# Changing a nanobody against a phenylacetic acid degradation-related protein

The target is a phenylacetic acid degradation-related protein from Bacillota, or possibly one domain of it. The site centres on a strand running from Asn25 to Leu29, near the N-terminal helix.

Target sequence: METWLVNKVEELFKNNPLSSRLDINILSLGHGEVTMSMPITNEIHTNVYGFIHGGSFSTLADSVMGVACLTVGKLVVTSDMSVKFISNSKTSPEIIGLGKIIHNGKNLIITEAEIRDKNQHLLVKAQGSYFVQGSIEKASLL

Starting nanobody: QVQLVESGGGLVQPGRSLRLSCAASGYDIRLSAVAWYRQAPGKQRELVASIYISGKTKYADSVKGRFTISRDNGKNTVYLQMNSLKPEDTAVYYCNVYAYGYWGQGTQVTVSS

The two are predicted to dock like this:
């Protein structure tokens, strides 16, 4: 990835209100591949039973898959997402999402995601489709 | 081929400071979170400090207020400033680039009277 694109992806992501409220952080950026972390804070990220909320998982999955599209220079909106909740935890302090592009189409990008705890235990598998809205433009003021 | 070289360790008295460096080659550290870990003899490796791509930092409770992680992307290098060192900080310190699981060789820090 070129420096200007890294900076643009980071700028776009940090201005996302939902991911900011959930304290989701980018761990690594690659071409069509993104890793993020989300801490698990009781009464923010948990359901009434103290387990990680399905909405918290889904937001992390959508974030890694959506930002993976940004890493190939495309602005997107979520078309659909399928999330399989495989396992959970009451004690994990942090979860890690990995998003990958499966198919980089002109108008539609297909992605997948996995979410694991710090011990690499699989918690979620997801798939999503993203409509291309445009390209990320390099600024040219100088 | 990715290499991480830690330096700056040594033997110091309690209350003194050290600055560790982790110089990376073959990988652009702007693309990944970077962390310092430490391992004392007979103990498990523990996370000390992390710095994210955003510049946000996190610290283990045992080092908060005393240690500062920073990065210089132009030099492809990450630093750990360690102030007010205690005997409990004695360990081999390792840097880790998250994206590919790369580890350095480690640098020994010994805090002793």
């Amino acid at each position: 990835m070129e420096t200007w694109l890294v900076n643009k992806v980071e700028e776009l992501f940090k201005n996302n209100p939902l991911s900011s409220r959930l304290d989701i952080n980018i761990l690594s950026l690659g071409h069509g591949e993104v890793t993020m972390s989300m801490p698990i804070t009781n009464e923010i990220h948990t359901n009434v039973y103290g387990f990680i909320h399905g909405g918290s998982f889904s937001t992390l999955a959508d974030s890694v898959m959506g930002v993976a599209c940004l890493t190939v220079g495309k602005l997107v909106v979520t078309s659909d997402m399928s999330v399989k909740f495989i396992s959970n935890s009451k004690t994990s302090p942090e979860i890690i999402g990995l998003g990958k592009i499966i198919h980089n189409g002109k108008n539609l990008i297909i992605t997948e995601a996995e979410i694991r705890d710090k011990n690499q235990h699989l918690l979620v598998k997801a798939q999503g489709s993203y409509f291309v809205q445009g390209s990320i433009e390099k600024a040219s003021l100088l | 081929q990715v290499q991480l070289v830690e330096s700056g360790g040594g033997l110091v008295q309690p209350g003194r400071s050290l600055r560790l460096s982790c110089a990376a080659s073959g990988y652009d550290i702007r693309l990944s979170a970077v962390a310092w870990y430490r391992q004392a003899p007979g103990k498990q490796r523990e996370l000390v400090a992390s710095i994210y791509i955003s510049g946000k930092t996190k610290y283990a409770d045992s080092v908060k207020g005393r240690f500062t992680i920073s990065r210089d992307n132009g030099k492809n290098t990450v630093y750990l400033q360690m102030n007010s060192l205690k005997p409990e900080d004695t360990a081999v310190y390792y840097c880790n680039v998250y994206a590919y699981g790369y580890w350095g060789q480690g640098t020994q820090v010994t805090v002793s009277s």

Residues are numbered sequentially along each chain, not by an antibody scheme. At the start, the nanobody's Leu31 and Ala33 form backbone hydrogen bonds with target Leu29 and Leu27, while side chains from all three CDR loops surround the strand.

All structures, and all judgements of whether binding rises, falls or holds, are computed rather than measured. Each variant is built on the running best and compared with it.

## A33S and K56R

Combining A33S in CDR1 with K56R in CDR2 is predicted to be damaging. Ser33 keeps alanine's contacts with target Leu27 and adds a hydrogen bond to its backbone. Arg56 retains the salt bridge to target Asp23 and also bonds to Asn25. Placing a hydroxyl beside a leucine may cost more than these bonds repay, but neither change is isolated.

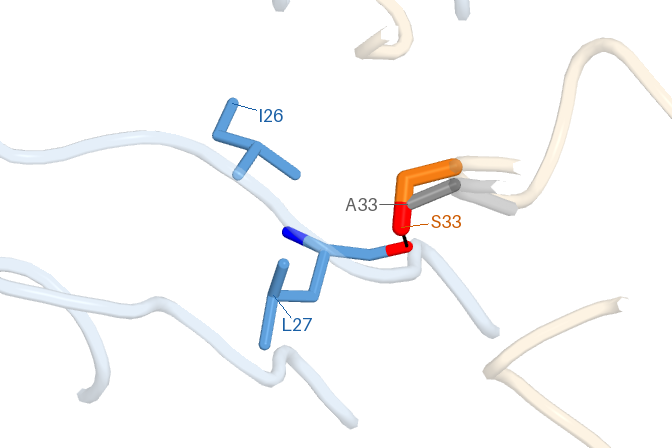
A33S beside target Ile26 and Leu27, with the old side chain gray, the new one orange and target residues blue. Dashes in these pictures mark polar contacts in a single prediction; some don't hold up in repeat predictions, and the text doesn't count them.

## V34M, K56R and Y98P

Together, V34M in CDR1, K56R in CDR2 and Y98P in CDR3 are predicted to be advantageous. Position 34 makes no lasting target contact before or after, and Arg56 trades the salt bridge for a hydrogen bond to target Asn25. Pro98 stays against target Leu27 but gives up Thr35, while the nanobody's Ala99 now meets both. Proline may shape the loop favorably, though the credit is shared. All three changes carry forward.

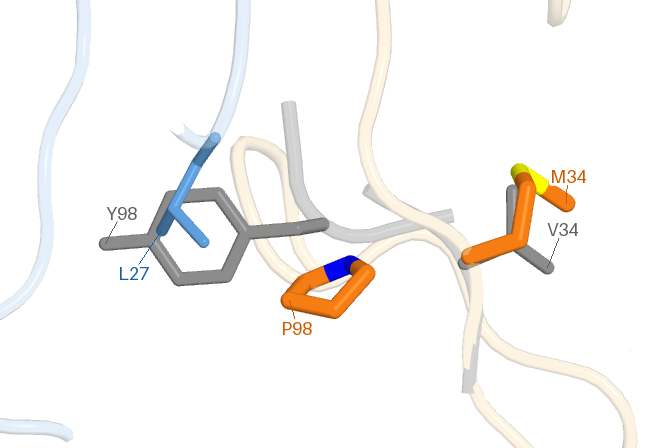
Y98P and V34M with target Leu27, the old binder overlaid on the new pose.

## S54T

In CDR2, S54T is predicted to be damaging. Serine only grazes target Glu10, whereas threonine rests against Glu10 and Lys14, and the neighboring Ile53 loses its own Glu10 contact. The branched side chain may nudge the loop out of position.

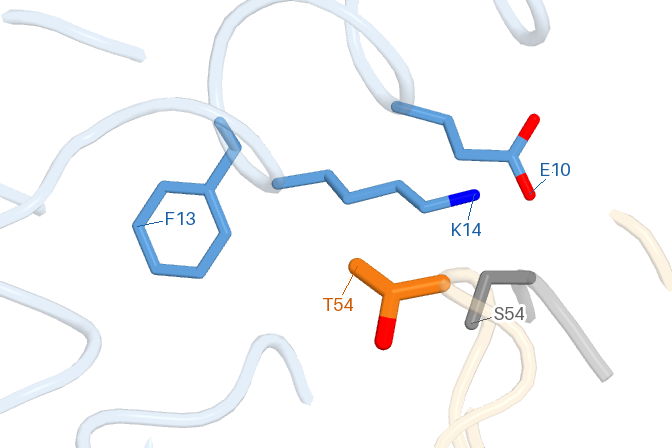
S54T with target Glu10, Phe13 and Lys14.

## Y27K and Y100N

The pairing of Y27K in CDR1 and Y100N in CDR3 is predicted to be advantageous. Position 27 just brushes target Ser28 either way. Asn100 abandons the tyrosine's packing and hydrogen bond with Ser28, and the backbone of the nanobody's Leu31 bonds to that serine instead. Removing a bulky ring may let CDR1 settle better. Both changes join the running best.

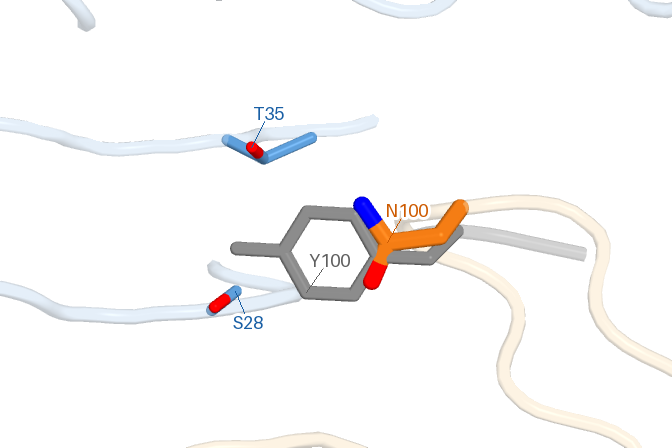
Y100N with target Ser28 and Thr35.

## R30P

R30P, in CDR1, is predicted to be severely damaging. Arginine's hydrogen bond to the backbone of target Met1 disappears, and proline only skims target residues 28 to 30. The nanobody's Leu31 also loses its bond to Ser28. Proline restricts backbone geometry, which probably matters so close to the strand pairing.

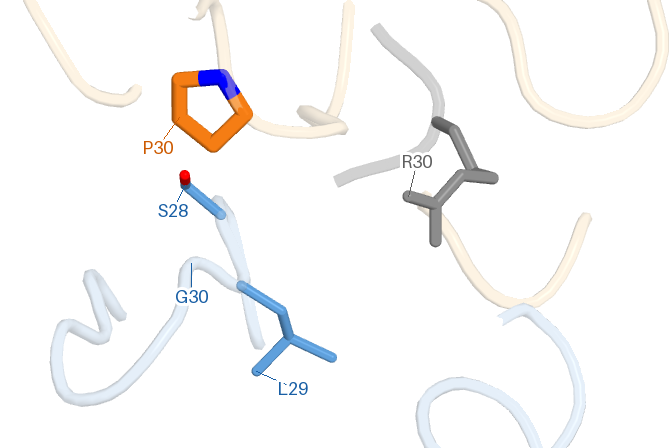
R30P with target Ser28, Leu29 and Gly30, the old binder overlaid on the new pose.

## R30G, L31I and A99I

Making R30G and L31I in CDR1 alongside A99I in CDR3 is predicted to be highly damaging. No reliable binding arrangement emerges, so new contacts cannot be read. The original residues engage target Met1, the strand backbone and the Leu27/Thr35 patch respectively, and any of the changes could be responsible.

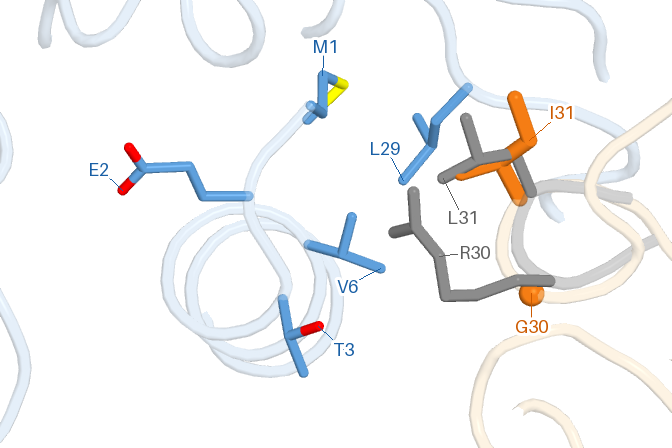
L31I and R30G with target Met1, Glu2, Thr3, Val6 and Leu29.

## S54N and R56L

The CDR2 changes S54N and R56L are predicted to be tolerated. Asn54 makes fuller contact with target Glu10 than serine does, while Leu56 forfeits the hydrogen bond to target Asn25. Either both effects are small or they cancel. The running best stays as it is.

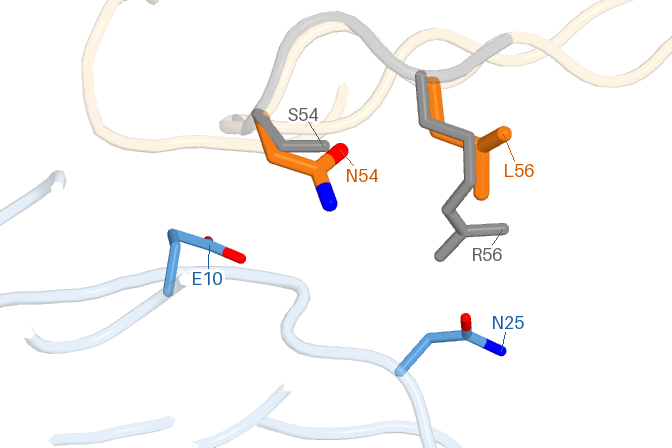
S54N and R56L with target Glu10 and Asn25.

## R30L and I53Y

With R30L in CDR1 and I53Y in CDR2, the result is predicted to be very damaging. The nanobody's placement becomes uncertain. Leucine cannot make arginine's side-chain hydrogen bond, and a tyrosine ring may not fit where isoleucine nestles among target Glu10, Ser28 and Leu29.

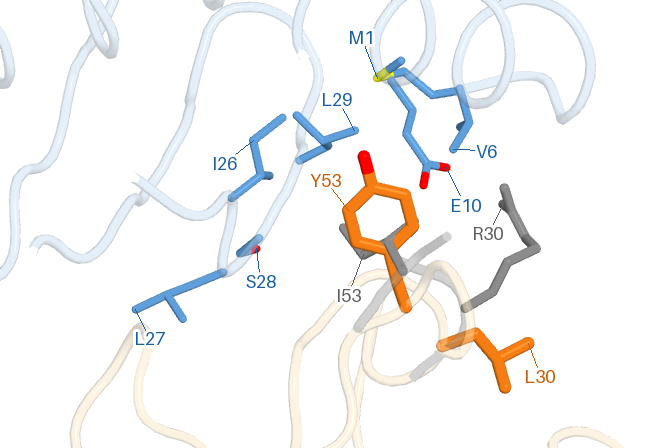
I53Y and R30L with target Met1, Val6, Glu10 and Ile26 to Leu29.

## L31Q

On its own, L31Q in CDR1 is predicted to be damaging. Glutamine preserves leucine's backbone bonds, touches target Val6 and adds a hydrogen bond to the backbone of target Leu29. The nanobody's Arg30 shifts from target Met1 to Thr3. The added contacts do not explain the loss, though a polar amide may suit these greasy surroundings poorly.

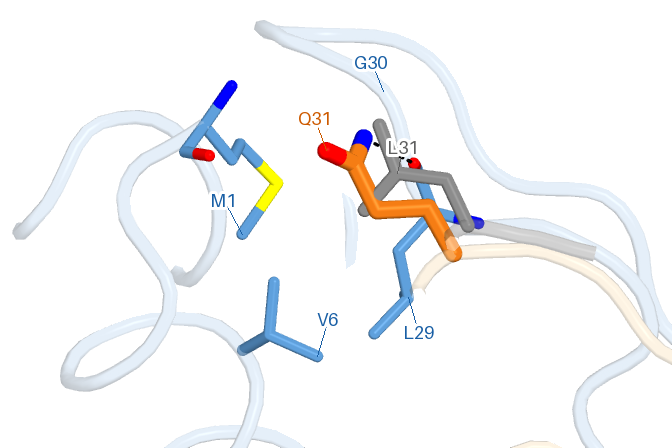
L31Q with target Met1, Val6, Leu29 and Gly30.

## L31I and P98Y

L31I in CDR1, with the CDR3 reversion P98Y, is predicted to be strongly damaging. Ile31 reaches target Val6 and still pairs with Leu29, but loses the bond to Ser28. Tyr98 keeps target Leu27 and gains a hydrogen bond to Glu94, while the nanobody's Ala99 leaves Leu27 and Thr35. This supports the idea that proline positions Ala99, although Ile31 may also contribute to the loss.

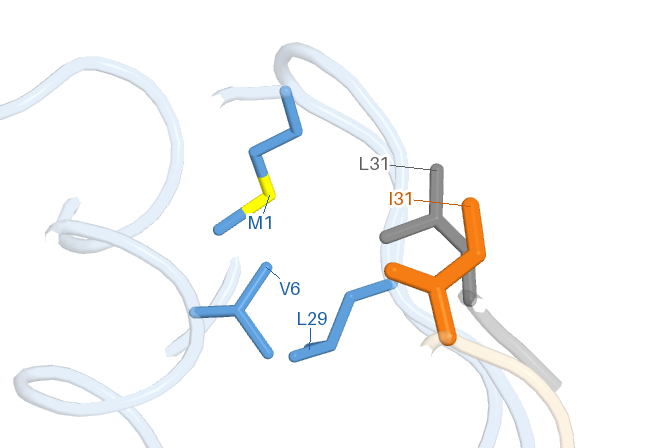
L31I with target Met1, Val6 and Leu29.

## S32L

The CDR1 change S32L is predicted to be advantageous. Serine scarcely reaches target Leu27 and Ser28, whereas leucine lies against Ser28. Covering more of the strand apparently outweighs the loss of the bond between the nanobody's Leu31 and Ser28. Leu32 carries forward.

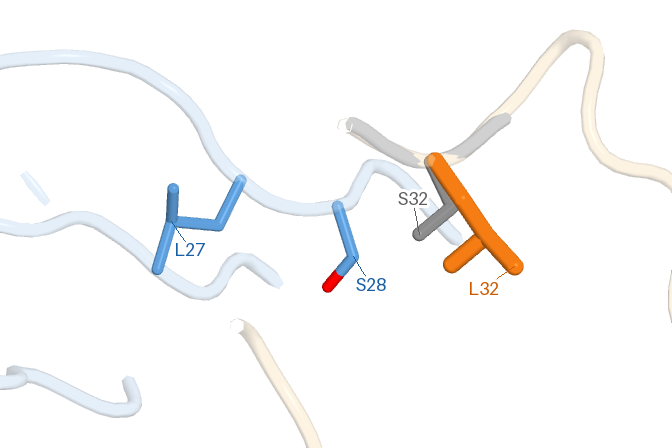
S32L with target Leu27 and Ser28.

## L31M, Y52W and R56Q

L31M in CDR1, plus Y52W and R56Q in CDR2, is predicted to be severely damaging. The modelled complex is too uncertain to interpret. The changes affect the residue paired with target Leu29 and both residues that meet target Asn25. Tryptophan's bulk or methionine's flexibility could be at fault.

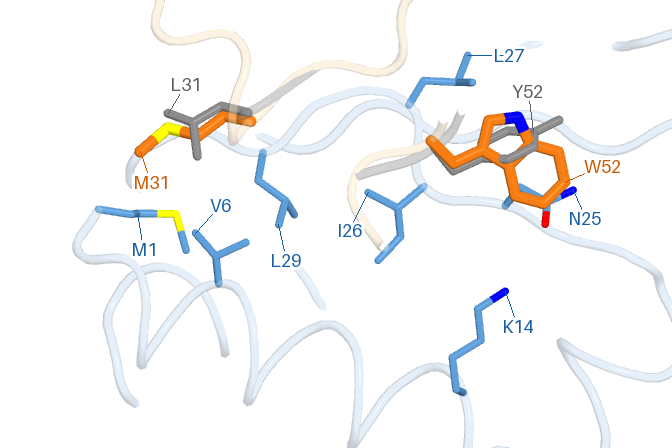
L31M and Y52W with target Met1, Val6, Lys14, Asn25, Ile26, Leu27 and Leu29.

## R30I

Back in CDR1, R30I is predicted to be damaging. Isoleucine leans on target Thr3 but cannot replace the hydrogen bond to the Met1 backbone. As with the earlier replacements here, losing a long hydrogen-bond donor plausibly contributes.

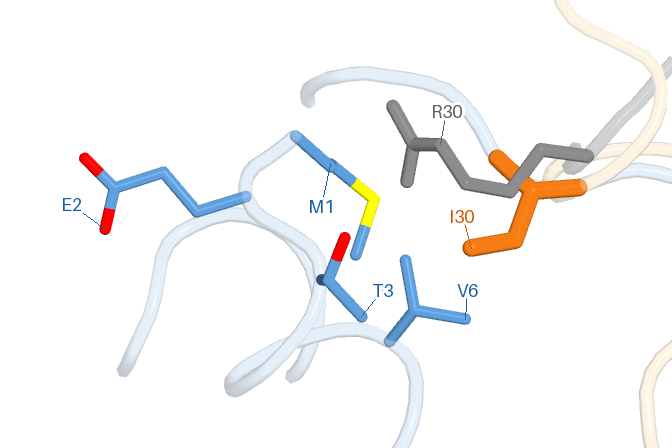
R30I with target Met1, Glu2, Thr3 and Val6.

## L32G and I53T

Introducing L32G in CDR1 and I53T in CDR2 is predicted to be highly damaging. No dependable docked arrangement remains. Both original side chains cover target Ser28, and Ile53 also meets Glu10 and Leu29, so the smaller replacements probably remove central packing.

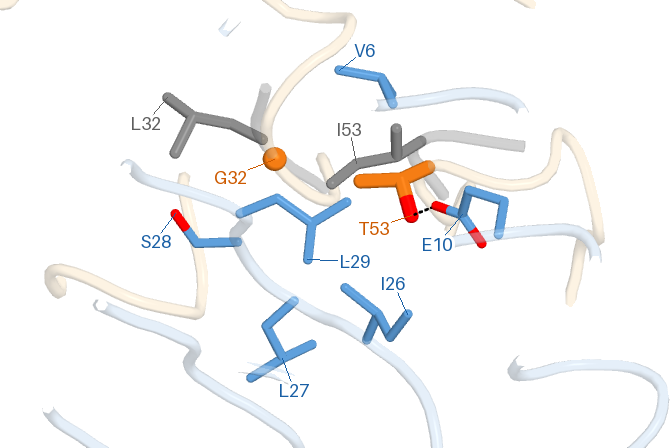
I53T and L32G with target Val6, Glu10 and Ile26 to Leu29.

## L32I and P98V

The combination of L32I in CDR1 and P98V in CDR3 is predicted to be very damaging. Ile32 makes only glancing contact with the strand where leucine covers target Ser28. Val98 still meets target Leu27 but lacks proline's backbone constraint. The nanobody's Arg56 gains a salt bridge to target Asp23, to no avail. Shape seems to matter beyond hydrophobicity at one or both positions.

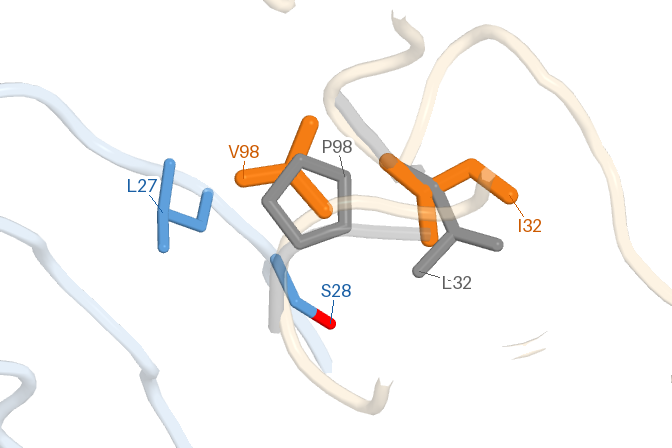
L32I and P98V with target Leu27 and Ser28.

## K27Y and L32G

Within CDR1, K27Y with L32G is predicted to be strongly damaging. Neither lysine nor tyrosine at position 27 holds a target contact. Gly32 hardly reaches the strand, and the nanobody's Ile53 also slips off target Ser28. Losing leucine is the likelier cause, though it is not isolated.

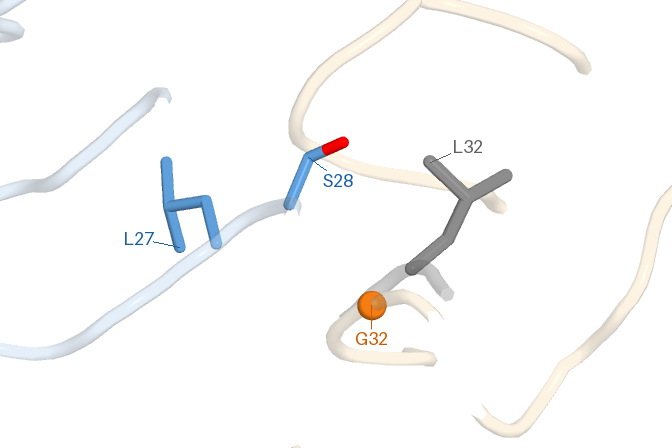
L32G with target Leu27 and Ser28.

## G101R

In CDR3, G101R is predicted to be tolerated. Glycine has no persistent target contact, while arginine bonds to the backbone of target Lys118 and lies against Gln120. These peripheral contacts may only just repay the cost of fixing a flexible side chain. The change is not kept.

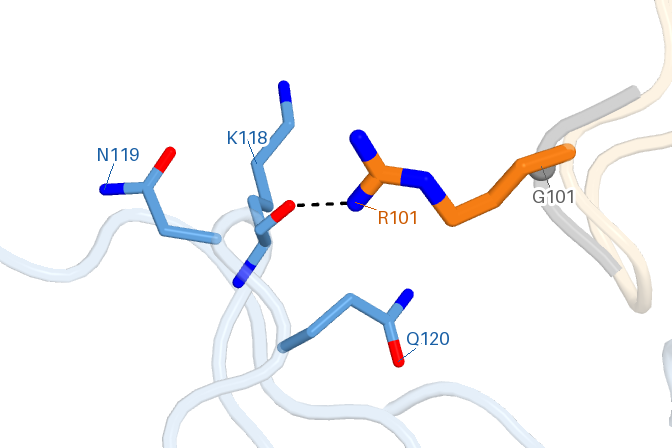
G101R with target Lys118, Asn119 and Gln120.

## The resulting design and what the target wants

The overall best carries Y27K, S32L, V34M, K56R, Y98P and Y100N. It is predicted to bind far better than the starting nanobody, with a confidently modelled interface.

Final nanobody: QVQLVESGGGLVQPGRSLRLSCAASGKDIRLLAMAWYRQAPGKQRELVASIYISGRTKYADSVKGRFTISRDNGKNTVYLQMNSLKPEDTAVYYCNVPANGYWGQGTQVTVSS

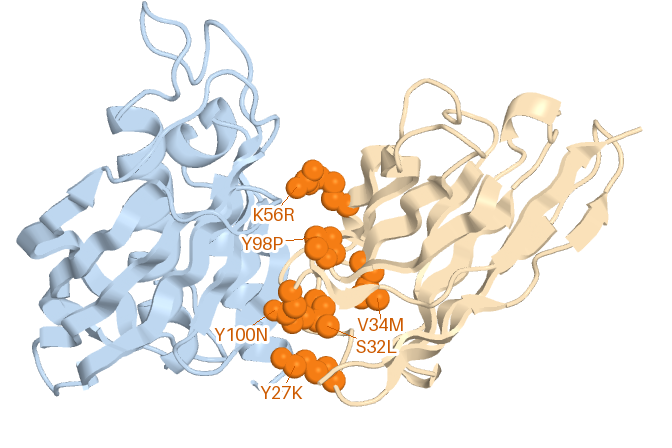
The final complex, with the target pale blue, the binder pale orange and side chains that differ from the start as orange spheres.

The predictions favor a binder that pairs its backbone with target Leu27 and Leu29, through Ala33 and Leu31, and surrounds that strand with well-fitted nonpolar side chains. Leu32 over target Ser28 is the one gain traced to a single change. Ile53 bridges the target's strand and helix, while Pro98 and a small Ala99 cover target Leu27, though evidence for these comes from combined changes.

Around this core, the predictions favor a long hydrogen-bond donor, Arg30, facing the target's N-terminus. Tyr52 and Arg56 meet target Asn25, and framework Tyr37 bonds to target Lys118. Positions 56 and 101 appear more forgiving.

The predictions disfavor proline or isoleucine at position 30, glutamine at 31 and threonine at 54. Variants that replace Leu32, Ile53 or Pro98 also fare poorly. Extra hydrogen bonds or salt bridges are not in themselves expected to strengthen binding when the fit along the strand suffers.